# Mutating a minibinder against a gene transfer agent family protein

The target, from Alphaproteobacteria: MSGMVIHERGDVLLILGERRVHLRPTFAALAAIEQARAPLMTLVHEASEGRPTLSDMALVFHHCWLLDKGDERPAIEAIGEMIVAAGLMAPLHSYRALLAAILGGHDADKG

The starting 68-residue minibinder: SIAVELFRKAFEDIEASGSPTGRERAETLLANVERYLRRFGHELSPAERRELERIAAGLRRFIRELAQ

Here is the predicted structure of the unmutated complex.
């Protein structure tokens, strides 16, 4: 099964309605998240104490969003609206899986 | 707690992967557990601290065994 390869590269599947998006926590994505919000360990702690905010999930998904050819990266606000429309359960699951992948590291995106 | 679950899941994934990068990933995870304990340990219950410390100990053993 390809789940092990995706996890080792940090890839996580996010399903928003009919949209299937692969999320990858590249160095560039993580650097951008930390610059915009807080150290990654703070995001882990906030997720652990309760619900991560919609804004935090949208920010993290935005920077980790793997694009198909021809697609544009959705704005953070648009991702937030997609999460609201789809419901929080699947996005929350993907967010936690992504944080676990970040905590354990992954191969560089050479491959 | 959710933090303990995240760290445990990450360690289980490293163990299950059998990847050549498993040692490096385990070293990264260990550093993150230790950083988390330093920064947020005072907010954790004793049970949560013990679980994270058990995870760290397991990671140290895993790393030693791969070094041999």
């Amino acid at each position: 099964m390809s789940g092990m390869v995706i996890h080792e590269r940090g890839d996580v599947l996010l399903i928003l309605g009919e949209r299937r998006v692969h999320l990858r926590p590249t160095f560039a994505a993580l650097a951008a998240i930390e610059q915009a919000r807080a150290p990654l360990m703070t995001l882990v702690h906030e997720a652990s104490e309760g619900r991560p905010t919609l804004s935090d999930m949208a920010l993290v998904f935005h920077h980790c969003w793997l694009l198909d050819k021809g697609d544009e990266r959705p704005a953070i606000e648009a991702i937030g609206e997609m999460i609201v429309a789809a419901g929080l359960m699947a996005p929350l699951h993907s967010y936690r899986a992504l944080l676990a992948a970040i905590l354990g590291g992954h191969d560089a995106d050479k491959g | 707690s959710i933090a303990v679950e995240l760290f445990r899941k990450a360690f289980e994934d490293i163990e299950a992967s059998g990847s050549p990068t498993g040692r490096e990933r385990a070293e990264t995870l260990l550093a993150n557990v230790e950083r988390y304990l330093r920064r947020f340990g005072h907010e954790l219950s004793p049970a949560e601290r013990r679980e994270l410390e058990r995870i760290a100990a397991g990671l140290r053993r895993f790393i030693r065994e791969l070094a041999q």

The site is largely helical and includes target residues M41 to E49 and R96 to D107. The binder's first two helices lie against it, both touching target L103. Every structure and effect described here is computed by a model, not measured.

Each mutant is made from the current lead, initially the starting binder, and compared with it.

## 1. L29A

Problem: Binder L29, in helix 2, rests against target L103 and G104. What does L29A do?

Solution: The mutant ranks far better and becomes the current lead. A29 only grazes those residues, but binder A10, I14 and T28 now meet target L103, G104 and G105, respectively. Removing bulk probably lets both helices settle closer.

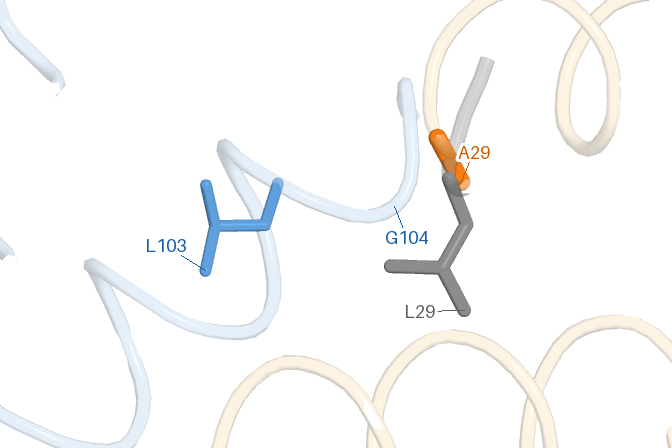
L29A beside target L103 and G104, with the old side chain gray, the new one orange and target residues blue. The close-ups each come from a single predicted structure, whose polar contacts are dashed; the description keeps to bonds found in a majority of the models.

## 2. S1Q

Problem: Binder S1, at the chain's tip, brushes target S48. How does S1Q fare?

Solution: It ranks worse. Q1 finds no lasting partner, though losing so faint a contact hardly explains the drop.

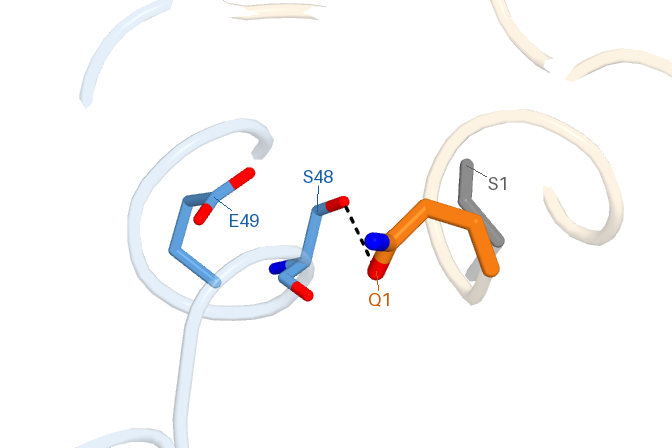
S1Q near target S48 and E49.

## 3. R25S

Problem: In helix 2, binder R25 hydrogen-bonds to the target's G104 backbone and lies along its G105 and H106. What follows from R25S?

Solution: Binding is less likely, by the model. S25 scarcely reaches target G104, the pose shifts, and binder I14 loses its contact there. Serine seems too short to anchor this region.

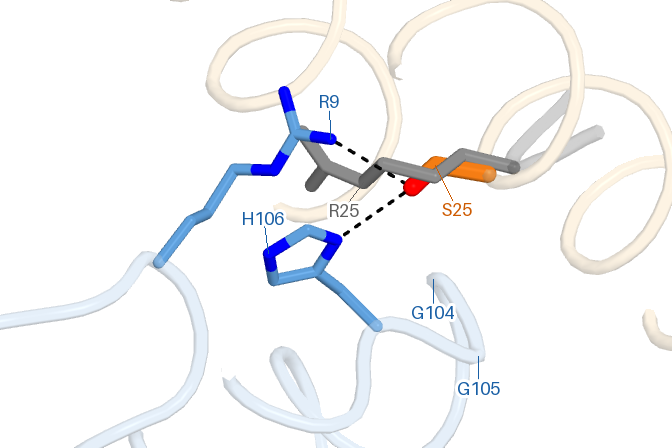
R25S with target G104, G105 and H106.

## 4. I2P

Problem: Binder I2, early in helix 1, leans on target S48. Where does I2P rank?

Solution: Worse than the current lead. P2 keeps the contact, so the cause may lie in proline's constraints on the backbone.

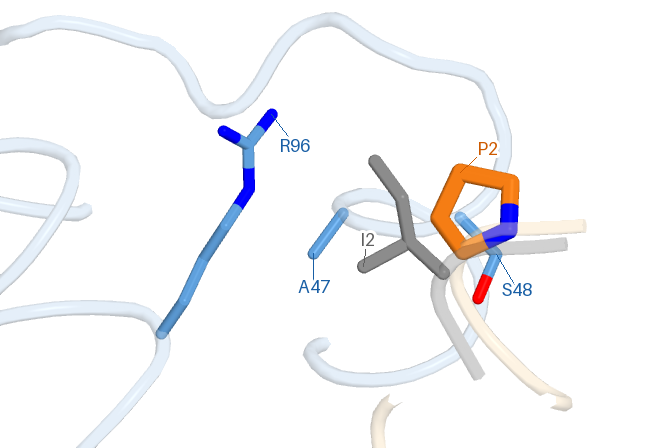
I2P near target A47, S48 and R96.

## 5. I2H, F7I, A10I, R25S

Problem: Binder I2 touches target S48, binder F7 and A10 meet target L103, and binder R25 bonds to target G104. What happens with I2H, F7I, A10I and R25S together?

Solution: The mutant ranks far worse, and the model cannot place it reliably. R25S is unfavorable alone, and reshaping the surface facing target L103 may add to the harm.

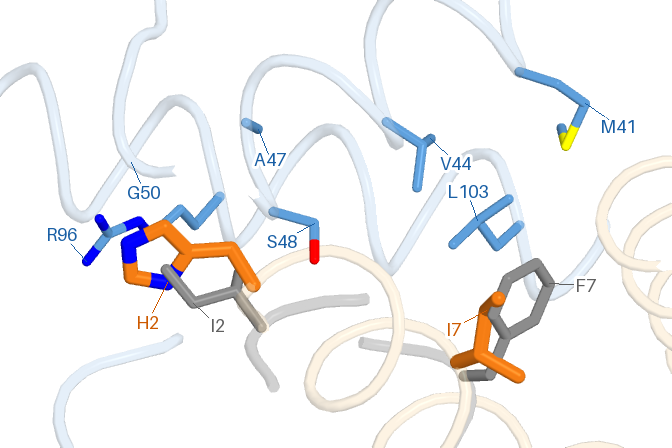
I2H and F7I laid onto the current lead's pose, near target S48, R96 and L103.

## 6. I2P, R25E, N32A, F40H

Problem: Binder I2 and R25 contact target S48 and G104, respectively. In helix 2, N32 meets target M41 and L103, while F40 covers target M41, T42 and H45. How do I2P, R25E, N32A and F40H fare together?

Solution: By the model, this mutant is far less likely to bind. It takes a different pose, with E25 near target H93 and S94 and only glancing contacts at all four positions. Losing several anchors at once is a plausible cause.

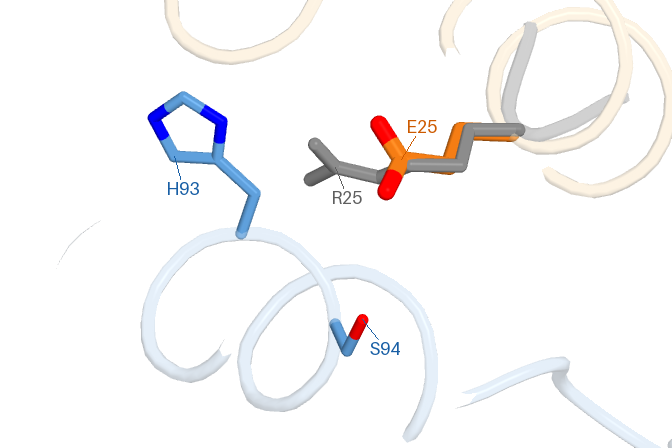
R25E near target H93 and S94, with the old binder laid onto the new pose.

## 7. N32Y

Problem: Binder N32 sits against target M41 and L103 and hydrogen-bonds to the latter's backbone. What is the effect of N32Y?

Solution: The ranking worsens. Y32 keeps both neighbors but loses the hydrogen bond, and binder T28 parts from target G105. A compact amide apparently suits this backbone better than a large ring.

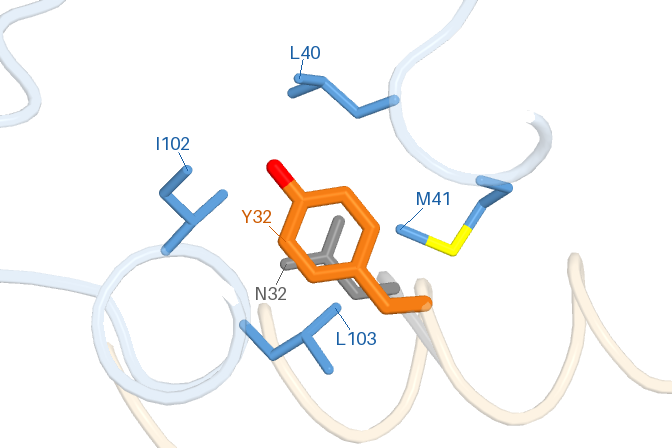
N32Y beside target M41 and L103.

## 8. A3I

Problem: Binder A3, in helix 1, hydrogen-bonds through its backbone to target S48. What does A3I do?

Solution: It ranks better and becomes the current lead. I3 presses against target S48 in place of the hydrogen bond, while binder Y36 loses contact with target V44. The added packing may outweigh those losses.

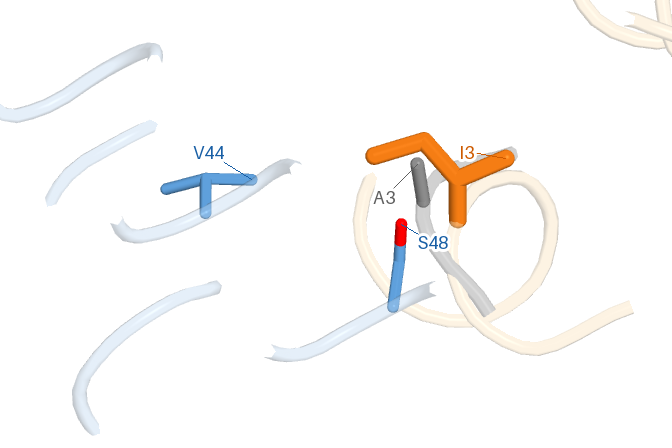
A3I with target V44 and S48.

## 9. R39E

Problem: Binder R39, in helix 2, hydrogen-bonds to target T42. How does the charge reversal R39E fare?

Solution: The ranking hardly moves, so the current lead stays. E39 merely brushes target M41, suggesting that the lost bond contributes little.

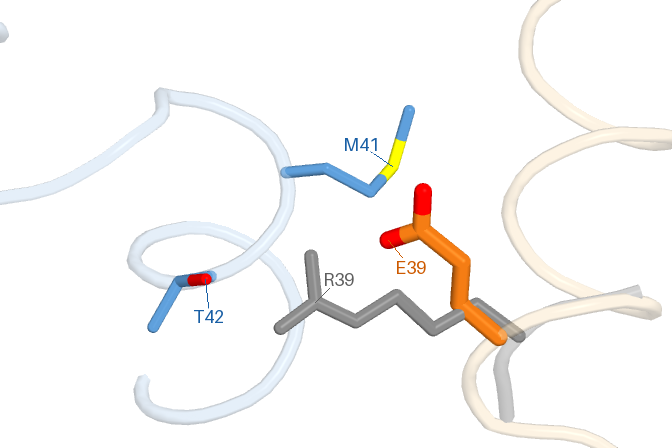
R39E near target M41 and T42.

## 10. S45T

Problem: Binder S45 lies in a loop without steady target contact. Where does S45T rank?

Solution: About level, and it is not kept. T45 also has no partner, so its extra methyl group probably goes unused.

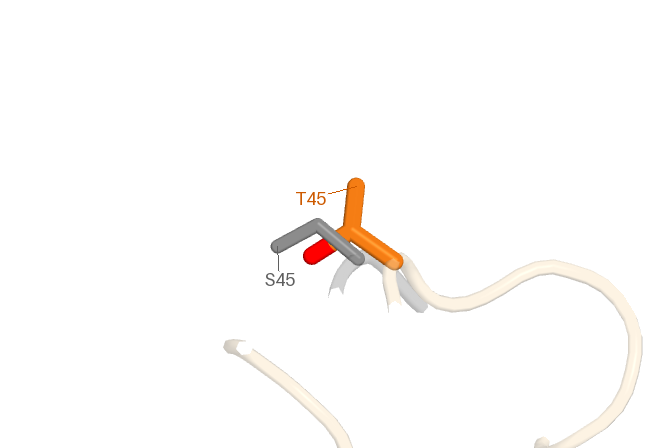
S45T, with no target residue close enough to draw.

## 11. A16R

Problem: Binder A16, in helix 1, makes no lasting target contact. What follows from A16R?

Solution: Binding is about as likely, by the model, and the current lead stands. Even the long arginine finds no stable partner, which may explain the tie.

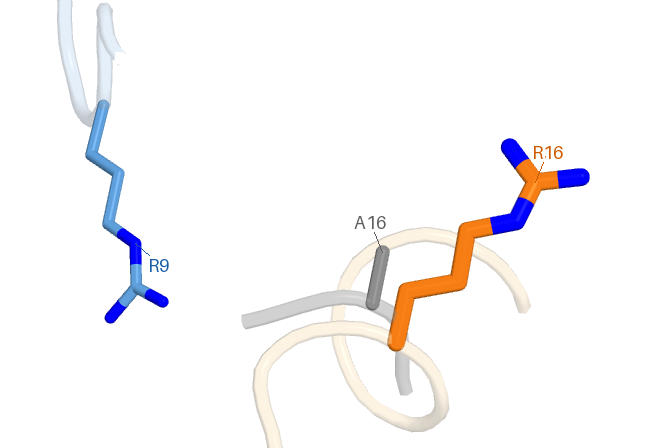
A16R with target R9.

## 12. F7Y, D13T, R25M, E43R

Problem: Binder F7 meets target L103, binder D13 has no steady partner, and binder R25 bonds to the target's G104 backbone. Binder E43 hydrogen-bonds to target H45, near the like charge of target E49. What do F7Y, D13T, R25M and E43R do together?

Solution: The mutant ranks far worse, with no dependable pose. Methionine cannot replace arginine's side-chain hydrogen bond, and tyrosine adds a hydroxyl at a nonpolar contact. Either could contribute, but neither is tested alone.

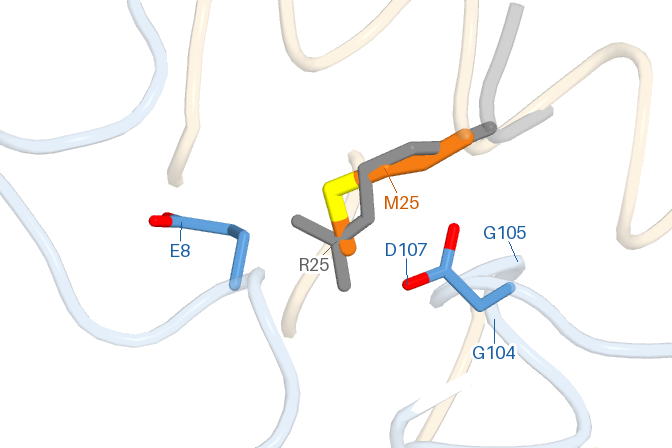
R25M near target G104, G105 and D107.

## 13. F40L

Problem: Binder F40 lies against target M41 and H45. How does F40L fare?

Solution: The model finds binding less likely. L40 retains only target H45, and binder E43 loses its hydrogen bond to that histidine. The broader aromatic ring seems better at spanning this patch.

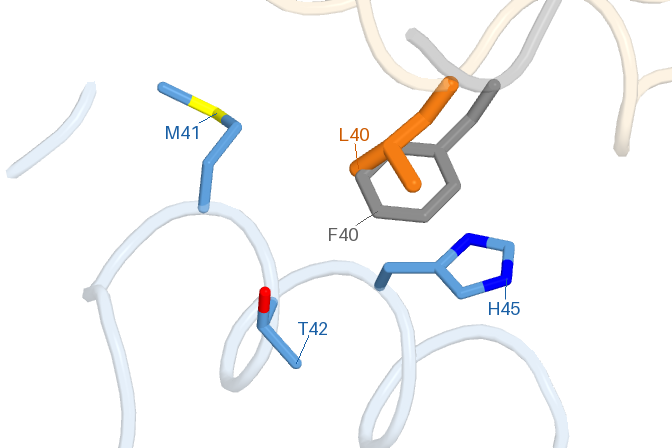
F40L beside target M41, T42 and H45.

## 14. K9A, E15R, T21R, E43K

Problem: Binder K9, in helix 1, rests on target A97 and A100, while binder E15 and loop residue T21 lack steady partners. Binder E43 bonds to target H45 near target E49. What happens with K9A, E15R, T21R and E43K?

Solution: The combination ranks better and becomes the current lead. Binder A9 and L6 now meet target M4, binder D13 reaches target I6, and binder I2 gains target R96. R15 stays free, R21 skims target D107 and K110, and K43 grazes target H45 and E49. New packing near the target's N-terminus and relief of charge repulsion may both help, but no single mutation can take the credit.

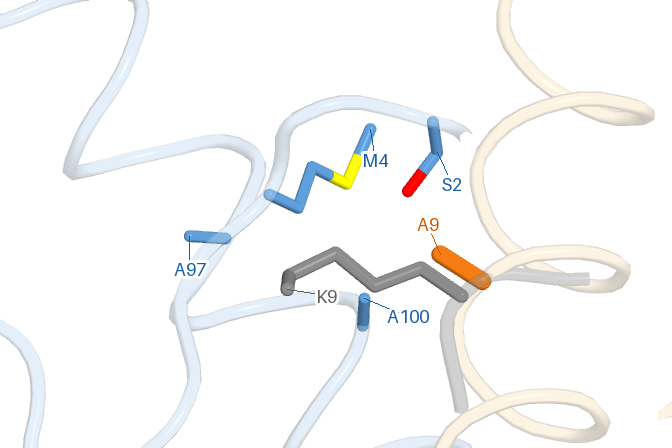
K9A with target S2, M4, A97 and A100.

## 15. R21T

Problem: Binder R21 lightly touches target D107 and K110. What does the reversion R21T do?

Solution: It ranks about the same, so R21 stays. T21 has no steady contact, while binder K43 settles against target H45. The previous gain therefore seems not to depend on T21R.

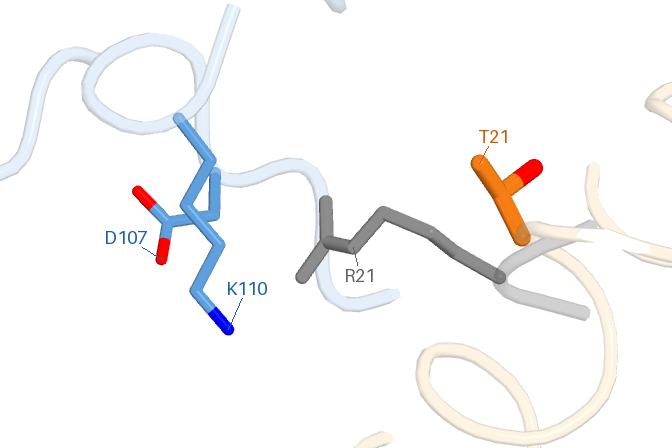
R21T near target D107 and K110.

## 16. I14H

Problem: Binder I14, in helix 1, sits against target G104. Where does I14H rank?

Solution: Far worse. H14 keeps that contact and hydrogen-bonds to the glycine's backbone, but binder R25 loses its own bond there. Binder D13 also leaves target I6, and binder Y36 loses its bond to target S48. Binder R35, F40 and K43 gain contacts with target M41, T42 and H45, respectively. Histidine may displace R25 at a cost these gains cannot repay.

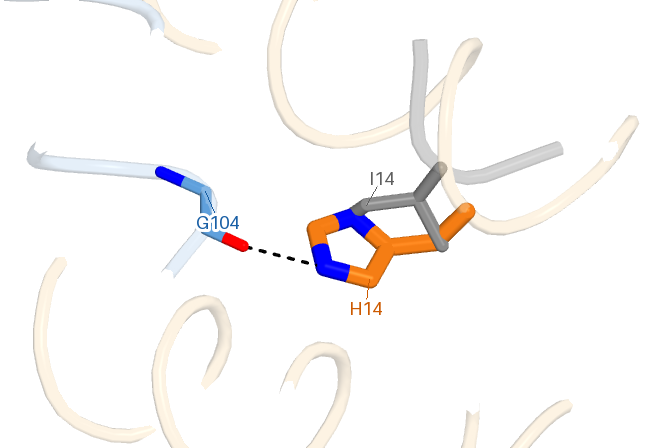
I14H beside target G104.

## What this target wants

The best design carries A3I, K9A, E15R, T21R, L29A and E43K. It ranks far better than the start and has a confidently predicted interface.

Its sequence: SIIVELFRAAFEDIRASGSPRGRERAETALANVERYLRRFGHKLSPAERRELERIAAGLRRFIRELAQ

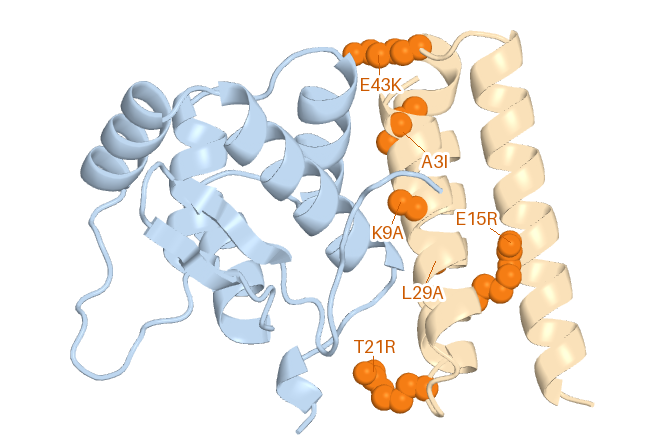
The final complex, with the target pale blue, the binder pale orange and side chains that differ from the start as orange spheres.

The predictions favor a close fit around target L103 and G104: a small alanine at binder position 29, with nonpolar F7, A10 and I14 on helix 1. The target's backbone here takes hydrogen bonds from the binder's long R25 and compact N32.

At target M41 and H45, the favored design presents aromatic Y36 and F40, though only the latter is tested by mutation. Isoleucines at binder positions 2 and 3 suit target S48. Binder A9 near target M4 and binder K43 near target E49 are favored only as part of a group.

The predictions argue against bulk at binder positions 29 and 32, shortening R25, and the mutations S1Q, I2P, I14H and F40L. Binder positions 16, 21, 39 and 45 tolerate the substitutions tried.